# Fitting a nanobody to the loop and helix of a PaaD-like protein

The chemical problem at this site is to cover exposed hydrophobic side chains while accommodating the charges and backbone groups between them. The target is a PaaD-like protein (DUF59) from Methanosarcinaceae, involved in Fe-S cluster assembly, and the site spans several loops and a helical stretch near the end of the chain. The binder is a 124-residue nanobody.

Target sequence: MRGDGTIVTKEEVIEVLKTCYDPEIPINIIDLGLVYGVEVERDRVQIKMTLTMPGCPMGELIIENVKRKVEAIEGVKEAKIELVWDPPWTPERISEEAMKRITK

Starting binder: AVQLQASGGGFVQPGGSLRLSCAASGFPSHILVQGWFRQAPGKEREFVSYILIKFNYKYYEDSVKGRFTISRDNSKNTVYLQMNSLRAEDTATYYCAAEEWDREDDEFVDTRYWGQGTQVTVSS

Predicted structure:
């Protein structure tokens, strides 16, 4: 299907991002509240995201893994990850659904 | 062996206070959360409060917000629940719970452990 030149959707990118995890918390980066924005322009994706703390030694590896997974989506030629620190991440950004799973 | 030892229950008048303790031992991996559930006779177990330990993030069920305070002593692996302004509806067996996870070979394995209950009775 995708080999016919169909443009990737924002929803498809978000589903892939839900397979990306923080190395210390078993919550995907969407539910953890690390992704601040996703923009899709034809075959290019821009993702604005943060990490749970500045200076995380695994931060570059997390970013590179996200880039690889998004670029693996059929129809995506390039993903750019913008790492931002404002506003800083806080645990209040964790989704209610993710927190409810822990409290089940 | 993993153990969660809950204590501090008792009988109290409405408006009174109690402090529950839950000491954890024997965990082989990272503890993600530690906290409290309760079960009144004839009702299903319900969530009360927990701490997401890495971030010291405290979460409460709506009916206890402002009345209950959870805290943790990391040196003793012990969680406390300070229960103030107690009501008859808070009468229940309170269970300490902890959840750990293990991430090996990109697989998540999470396990929940339960302590023995401690009875809280608010006289009506």
């Amino acid at each position: 299907m995708r080999g016919d030149g169909t443009i990737v959707t924002k929803e498809e990118v978000i589903e892939v991002l839900k397979t990306c995890y923080d190395p210390e918390i078993p919550i995907n980066i969407i539910d953890l509240g690390l992704v601040y924005g996703v923009e899709v322009e034809r075959d290019r994706v821009q993702i604005k995201m943060t990490l749970t703390m500045p200076g995380c030694p695994m931060g570059e590896l997390i970013i590179e893994n996200v880039k690889r997974k998004v670029e693996a989506i059929e129809g995506v030629k390039e993903a750019k990850i913008e790492l931002v620190w404002d506003p800083p991440w806080t645990p209040e950004r964790i989704s209610e659904e993710a927190m409810k799973r822990i409290t089940k | 062996a993993v153990q969660l030892q809950a204590s501090g229950g008792g009988f109290v008048q409405p408006g009174g206070s109690l402090r529950l303790s839950c000491a954890a031992s024997g965990f082989p991996s990272h503890i993600l959360v530690q906290g409290w559930f309760r079960q009144a006779p004839g009702k299903e177990r319900e969530f009360v409060s927990y701490i997401l330990i890495k971030f010291n993030y405290k979460y409460y069920e709506d009916s206890v917000k402002g009345r209950f305070t959870i805290s943790r002593d990391n040196s003793k692996n012990t969680v406390y629940l300070q229960m103030n302004s107690l009501r008859a509806e808070d009468t229940a067996t309170y269970y300490c719970a902890a959840e750990e996870w293990d991430r090996e070979d990109d697989e998540f394995v999470d396990t929940r452990y339960w302590g023995q209950g401690t009875q809280v009775t608010v006289s009506s």

All structures and binding effects here are model predictions, and experiments might show something different. Numbering runs sequentially along each chain and follows no antibody scheme. Residues belong to the binder unless assigned to the target, and each design is built on the best so far, called the template.

## 1. D102V

D102, in CDR3, has no lasting contact with the target. What D102V does, basically, is leave predicted binding as it was. Valine finds no partner either, so the charge here probably matters little, and the template keeps aspartate.

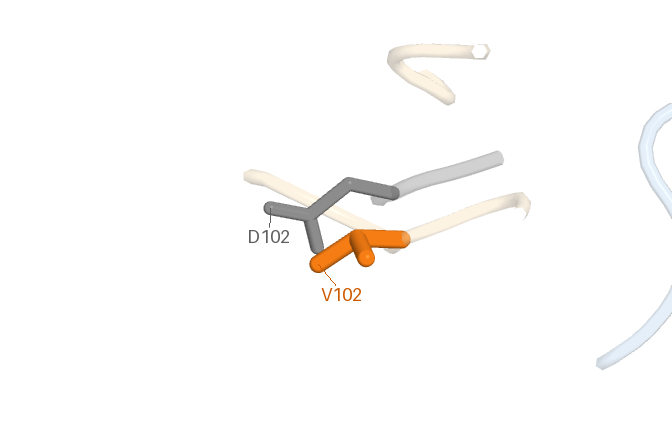
D102V, with the old side chain gray and the new one orange; target residues, otherwise blue, are too distant to appear. Throughout, dashed lines are the polar contacts of just the one model drawn; the description keeps to bonds found in a majority of the models.

## 2. Y59M/R112E

Y59 in CDR2 rests against target T103, and R112 in CDR3 hydrogen-bonds to the backbone of target I102. Versus the template, this variant is predicted to be the weaker binder. Both new side chains only graze the target. Glutamate cannot donate arginine's hydrogen bond, a plausible cost, though either replacement could be responsible.

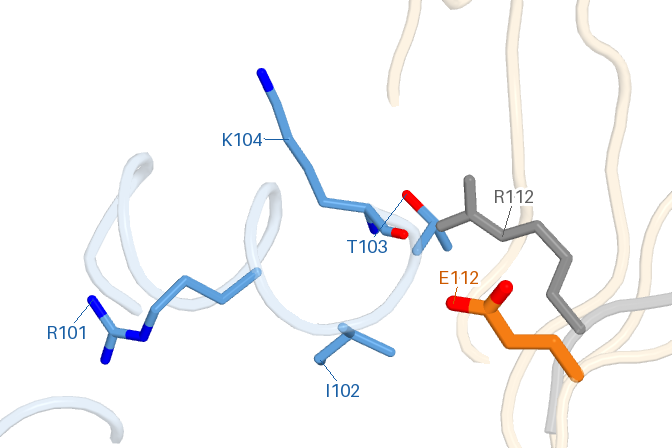
R112E beside target R101, I102, T103 and K104.

## 3. K58P

K58 lies between two contacting tyrosines in CDR2 but makes no stable contact itself. Predicted binding with K58P improves, and this becomes the template. Proline also stays off the target, while target I25 gains L32 as a neighbour and loses K54. The contacts do not explain the gain; proline may restrain the local backbone.

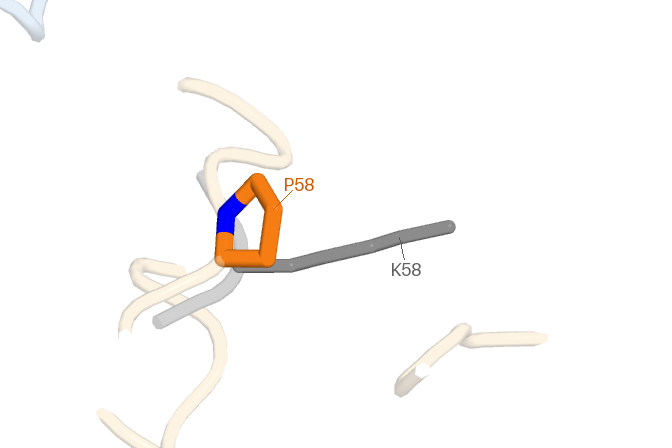
K58P, with no target residue near enough to draw.

## 4. L52V

L52 in CDR2 brushes target I25 and I94. The computed verdict on L52V is an impaired binder. Valine makes glancing contact with target I25 and M99. Its shorter, beta-branched side chain may fill this hydrophobic space less well, although such light contacts are thin evidence.

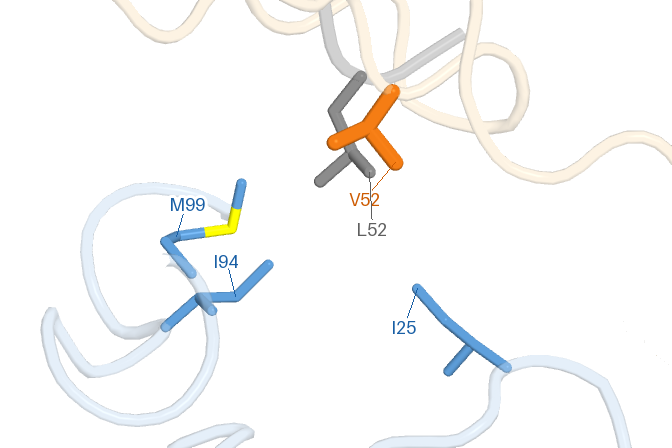
L52V among target I25, I94 and M99.

## 5. Y50V

Y50 in CDR2 lies against target I102 and T103. With Y50V included, the binder is expected to track the template closely. Valine hardly reaches target I102, but R112 gains a hydrogen bond to the backbone of target R101, which may compensate. Tyrosine stays.

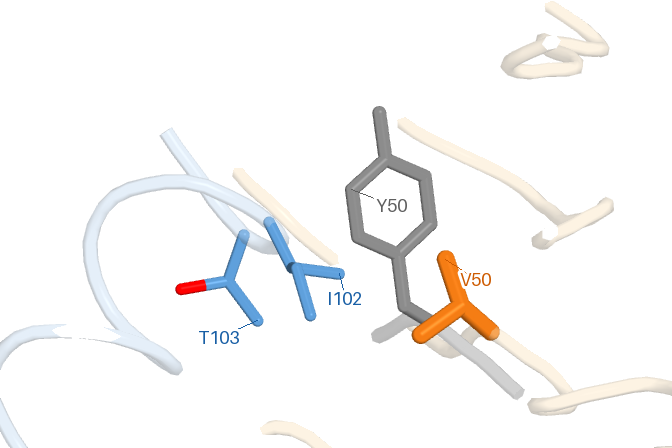
Y50V facing target I102 and T103.

## 6. D110E/R112Y

In CDR3, D110 has no regular partner, while R112 hydrogen-bonds to the backbone of target I102 and K104. The variant is predicted to gain affinity, and both replacements are carried forward.

E110 remains free and Y112 only skims target K104. Elsewhere, Y50 gains a hydrogen bond to the backbone of target M99, Y57 meets that same methionine, and K54 regains target I25. The benefit may come from better seating of CDR2, and neither replacement can be credited alone.

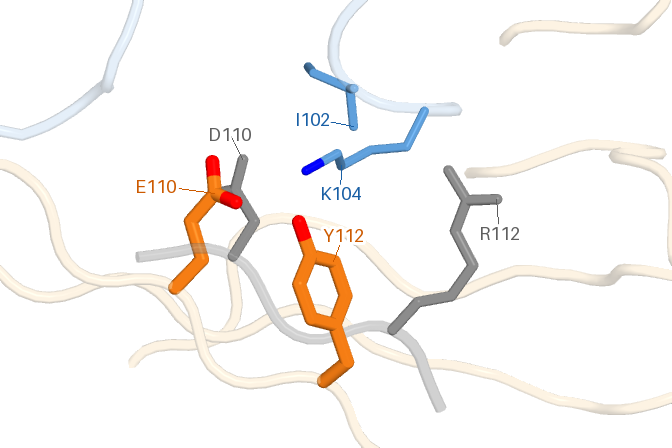
D110E/R112Y with target I102 and K104.

## 7. Y50E

Y50 now touches target M99, I102 and T103, besides making its backbone hydrogen bond. What Y50E does is reduce predicted binding. Glutamate loses the bond and most of the packing, and Y57 and Y59 lose helix contacts too. A carboxylate is probably a poor match for hydrophobic side chains and a backbone carbonyl.

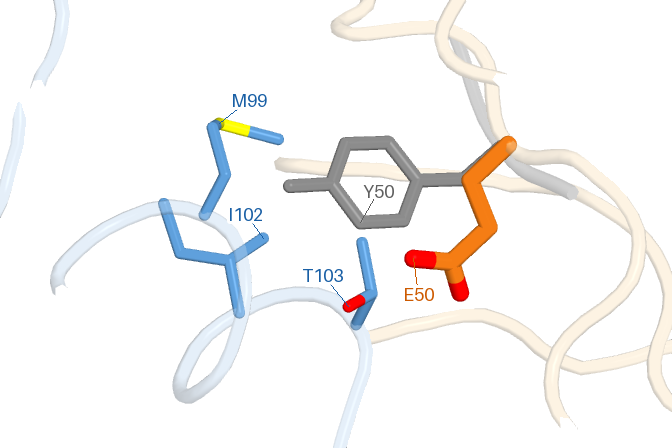
Y50E beside target M99, I102 and T103.

## 8. Y59L/F108I

Y59 hydrogen-bonds to target E96 and lies along target M99, K100 and T103, while F108 in CDR3 covers target Y21, I25 and P26. Versus the template, the variant is modelled as an equally good binder, and is not adopted.

The binder shifts, leaving L59 on target M99 and I108 on target Y21, P26 and R101. New contacts from W101 and framework F37 may offset the hydrogen bonds lost at positions 50 and 59.

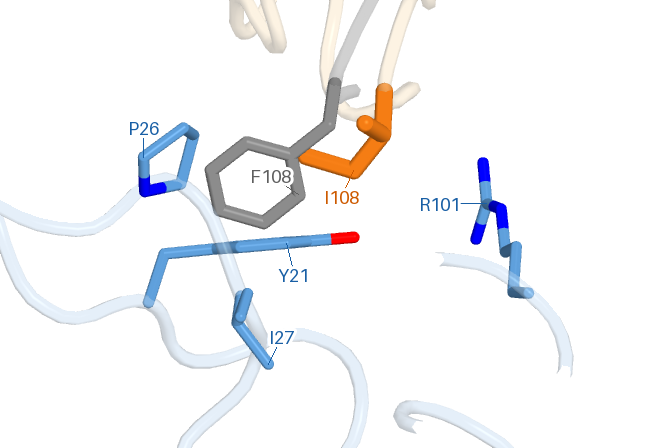
F108I with target Y21, P26, I27 and R101, the old binder superposed on the new pose.

## 9. W101R/E110Y

W101 in CDR3 spans target E24, I25 and P26 and hydrogen-bonds to the backbone of target E24; E110 has no steady contact. Predicted binding with W101R/E110Y holds, and the template is unchanged. Arginine preserves the bond, and Y110 adds contact with target P26. A long hydrogen-bond donor may substitute for tryptophan, perhaps with the tyrosine's help.

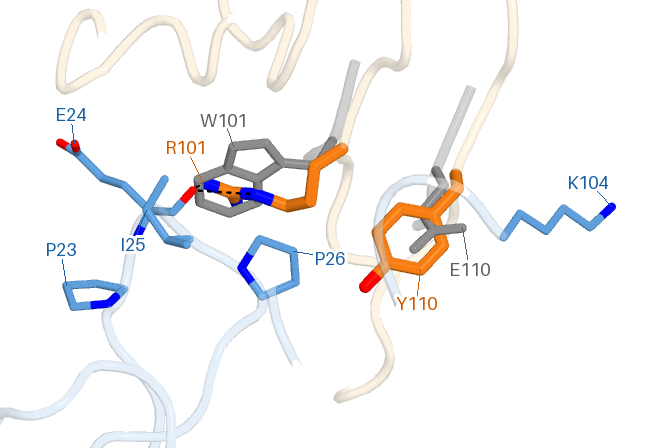
W101R/E110Y with target P23, E24, I25, P26 and K104.

## 10. Y50M/L52Y

Both Y50 and L52 lean on target M99, and Y50 also bonds to its backbone. The computed verdict on this pair is a severely impaired binder. No reliable placement emerges, so new contacts cannot be described. Losing the hydroxyl at position 50 while crowding position 52 is one possible explanation.

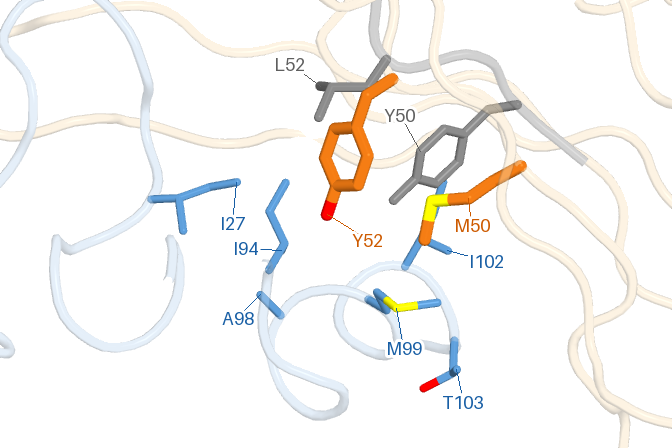
Y50M/L52Y near target I27, I94, A98, M99, I102 and T103.

## 11. K54F

K54 in CDR2 forms a salt bridge with target E24 and touches target I25. As long as K54F is included, the binder is expected to underperform the template. Phenylalanine contacts target I25 and M53, but the added hydrophobic contact apparently cannot repay the lost charge pair.

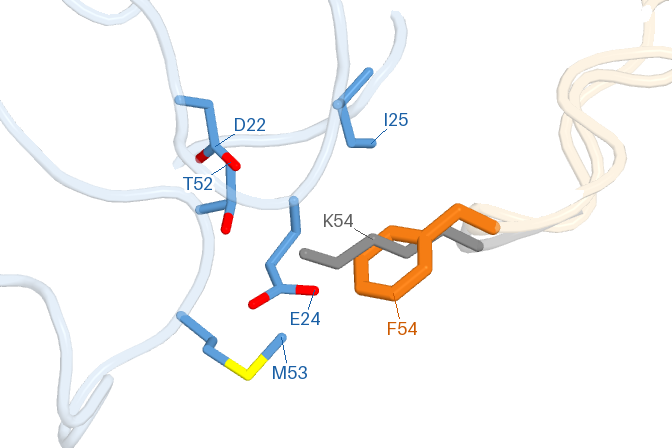
K54F among target D22, E24, I25, T52 and M53.

## 12. E99K

E99 in CDR3 only just reaches target I102. The E99K variant is predicted to gain affinity and becomes the template. Lysine hydrogen-bonds to the backbone of target I102 and K104, Y112 also bonds to target I102, and L52 and F55 add hydrophobic contacts.

The C-terminal end of a helix exposes carbonyl oxygens, which probably explains why a positive donor suits this spot better than an acid.

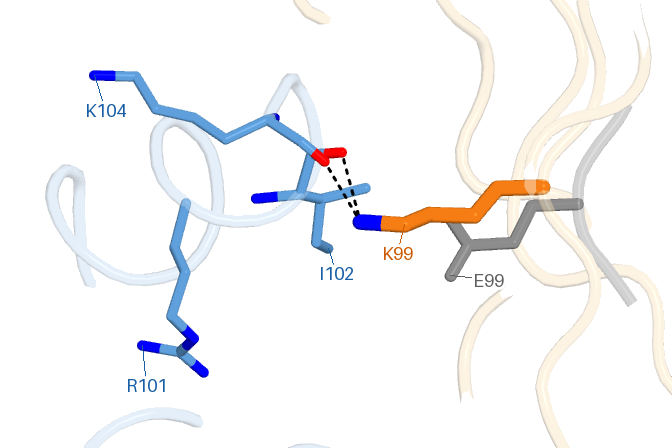
E99K beside target R101, I102 and K104.

## 13. R103K/Y112R

R103 in CDR3 has no persistent contact, while Y112 bonds to the backbone of target I102 and rests on target T103. What this pair does is leave predicted binding as it was, so neither is kept. K103 stays free, and R112 bonds to the backbone of target I102, T103 and K104. The extra bonds may merely balance the ring's lost packing.

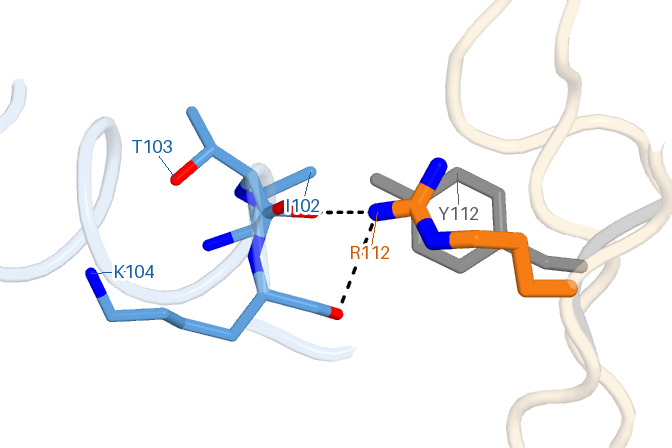
Y112R with target I102, T103 and K104.

## 14. W101Y/Y112E

W101 lies across target E24, I25 and P26, and Y112 holds target I102 and T103. Versus the template, the variant is predicted to bind more weakly. Y101 retains only target P26, and E112 loses the backbone bond and merely grazes target K104. Reduced loop coverage and an acid near the helix end could both contribute.

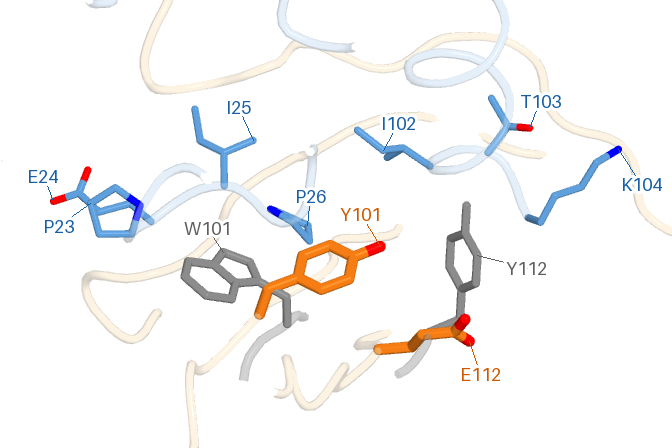
W101Y/Y112E with target P23 to P26 and I102 to K104.

## 15. Y50R

Y50 bonds to the backbone of target M99 and fits against target M99, I102 and T103. Predicted binding with Y50R worsens. Arginine keeps that bond and adds one to target T103, but gives up packing against target M99 and I102, while Y59 loses target E96 and M99. Hydrogen bonding alone seems insufficient here.

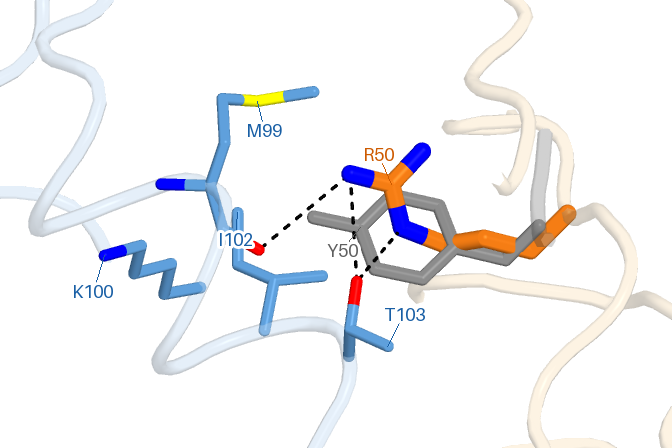
Y50R beside target M99, K100, I102 and T103.

## 16. Y57G

Y57 in CDR2 covers target P91, E92 and M99. The computed verdict on Y57G is a greatly impaired binder. Glycine keeps only a faint contact with target P91. Removing the ring probably leaves this patch uncovered and may also loosen CDR2.

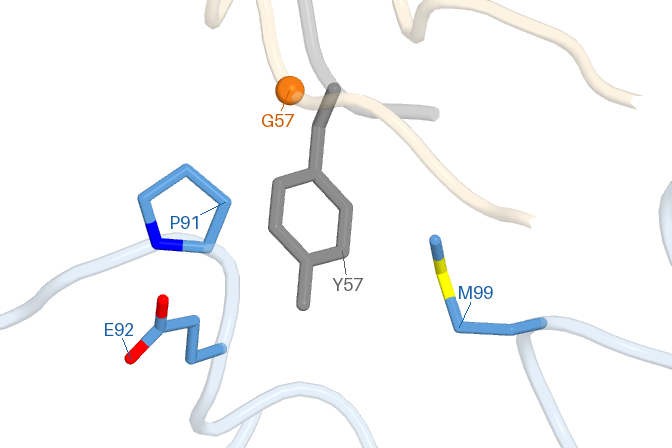
Y57G with target P91, E92 and M99.

## 17. Y59G/W101I

Y59 runs along the helix and bonds to target E96, while W101 covers target E24 to P26. With both replacements included, the binder is expected to fall far short of the template. G59 has no stable contact, I101 reaches only target P26, and CDR1 residues L32 and V33 lose target I102. Stripping contact from both loop and helix probably explains the size of the loss.

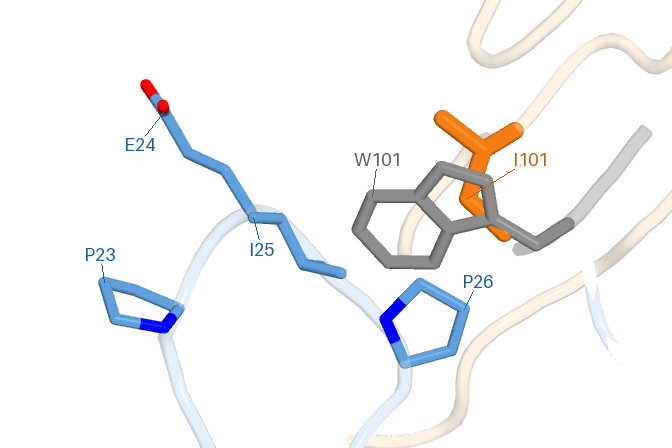
W101I beside target P23, E24, I25 and P26.

## 18. W101F/Y112I

W101 sits on the target's E24 to P26 loop, and Y112 bonds to the end of its helix. The variant is predicted to lose affinity. F101 touches only target P26, and I112 brushes target K104. Neither side chain can donate a hydrogen bond and both are smaller, so either could contribute.

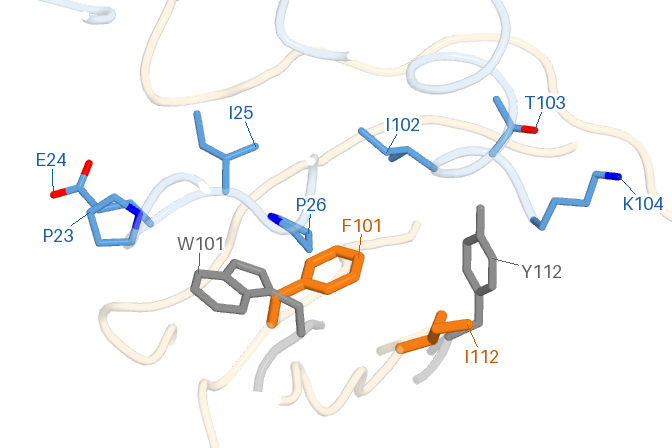
W101F/Y112I with target P23 to P26 and I102 to K104.

## 19. W101L/F108Y

W101 and F108 share target P26, with W101 extending to target E24 and I25 and F108 to target Y21. What W101L/F108Y does is sharply reduce predicted binding. Leucine keeps only target P26, although Y108 adds target I27 and a hydrogen bond to the backbone of target N28. Lost reach at position 101 is a likely cause, but the tyrosine may share the blame.

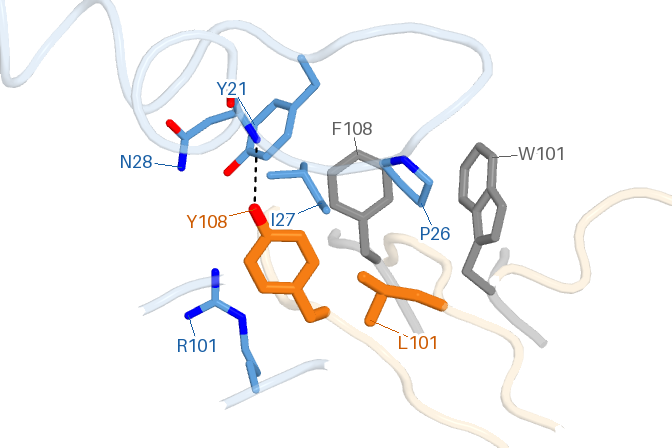
W101L/F108Y with target Y21, P26, I27, N28 and R101, the old binder superposed on the new pose.

## What this target wants from a binder

The best overall is design 12, which carries K58P/E99K/D110E/R112Y and is predicted to bind far better than the start, with a confidently modelled interface.

Final binder: AVQLQASGGGFVQPGGSLRLSCAASGFPSHILVQGWFRQAPGKEREFVSYILIKFNYPYYEDSVKGRFTISRDNSKNTVYLQMNSLRAEDTATYYCAAKEWDREDDEFVETYYWGQGTQVTVSS

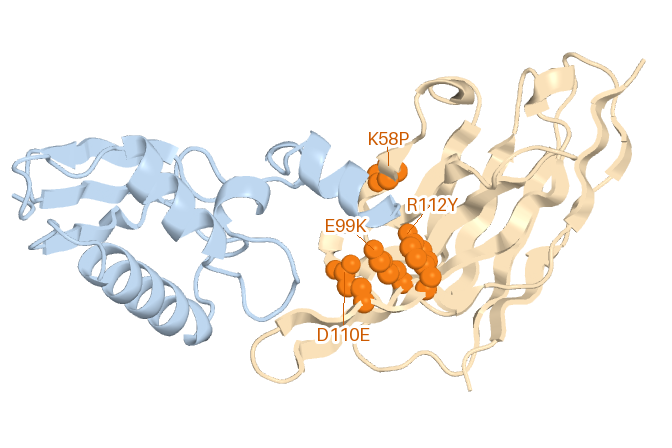
The final complex, with the target pale blue, the binder pale orange and side chains that differ from the start as orange spheres.

Along the target's helical stretch, the predictions favor broad side chains from CDR2: tyrosines at 50, 57 and 59, with leucine at 52. The case for Y57 is clearest, since valine at 50 is tolerated on an earlier template and leucine at 59 alongside F108I. Proline at 58 helps without touching the target. At the helix end, they favor hydrogen-bond donors, namely lysine at 99 and tyrosine or arginine at 112.

On the target's loop, they favor lysine at 54 to pair with target E24, and a side chain at 101 long enough to reach that same glutamate: tryptophan, or arginine together with Y110. F108 covers the adjoining hydrophobic surface. L32, V33, F47 and F55 complete the interface, but their preferences are untested.

The predictions argue against charge at 50, acid at 99, valine at 52, phenylalanine at 54 and glycine at 57. They also disfavor Y50M/L52Y, glycine at 59, acid at 112 and smaller side chains at 101, although that evidence comes entirely from paired replacements.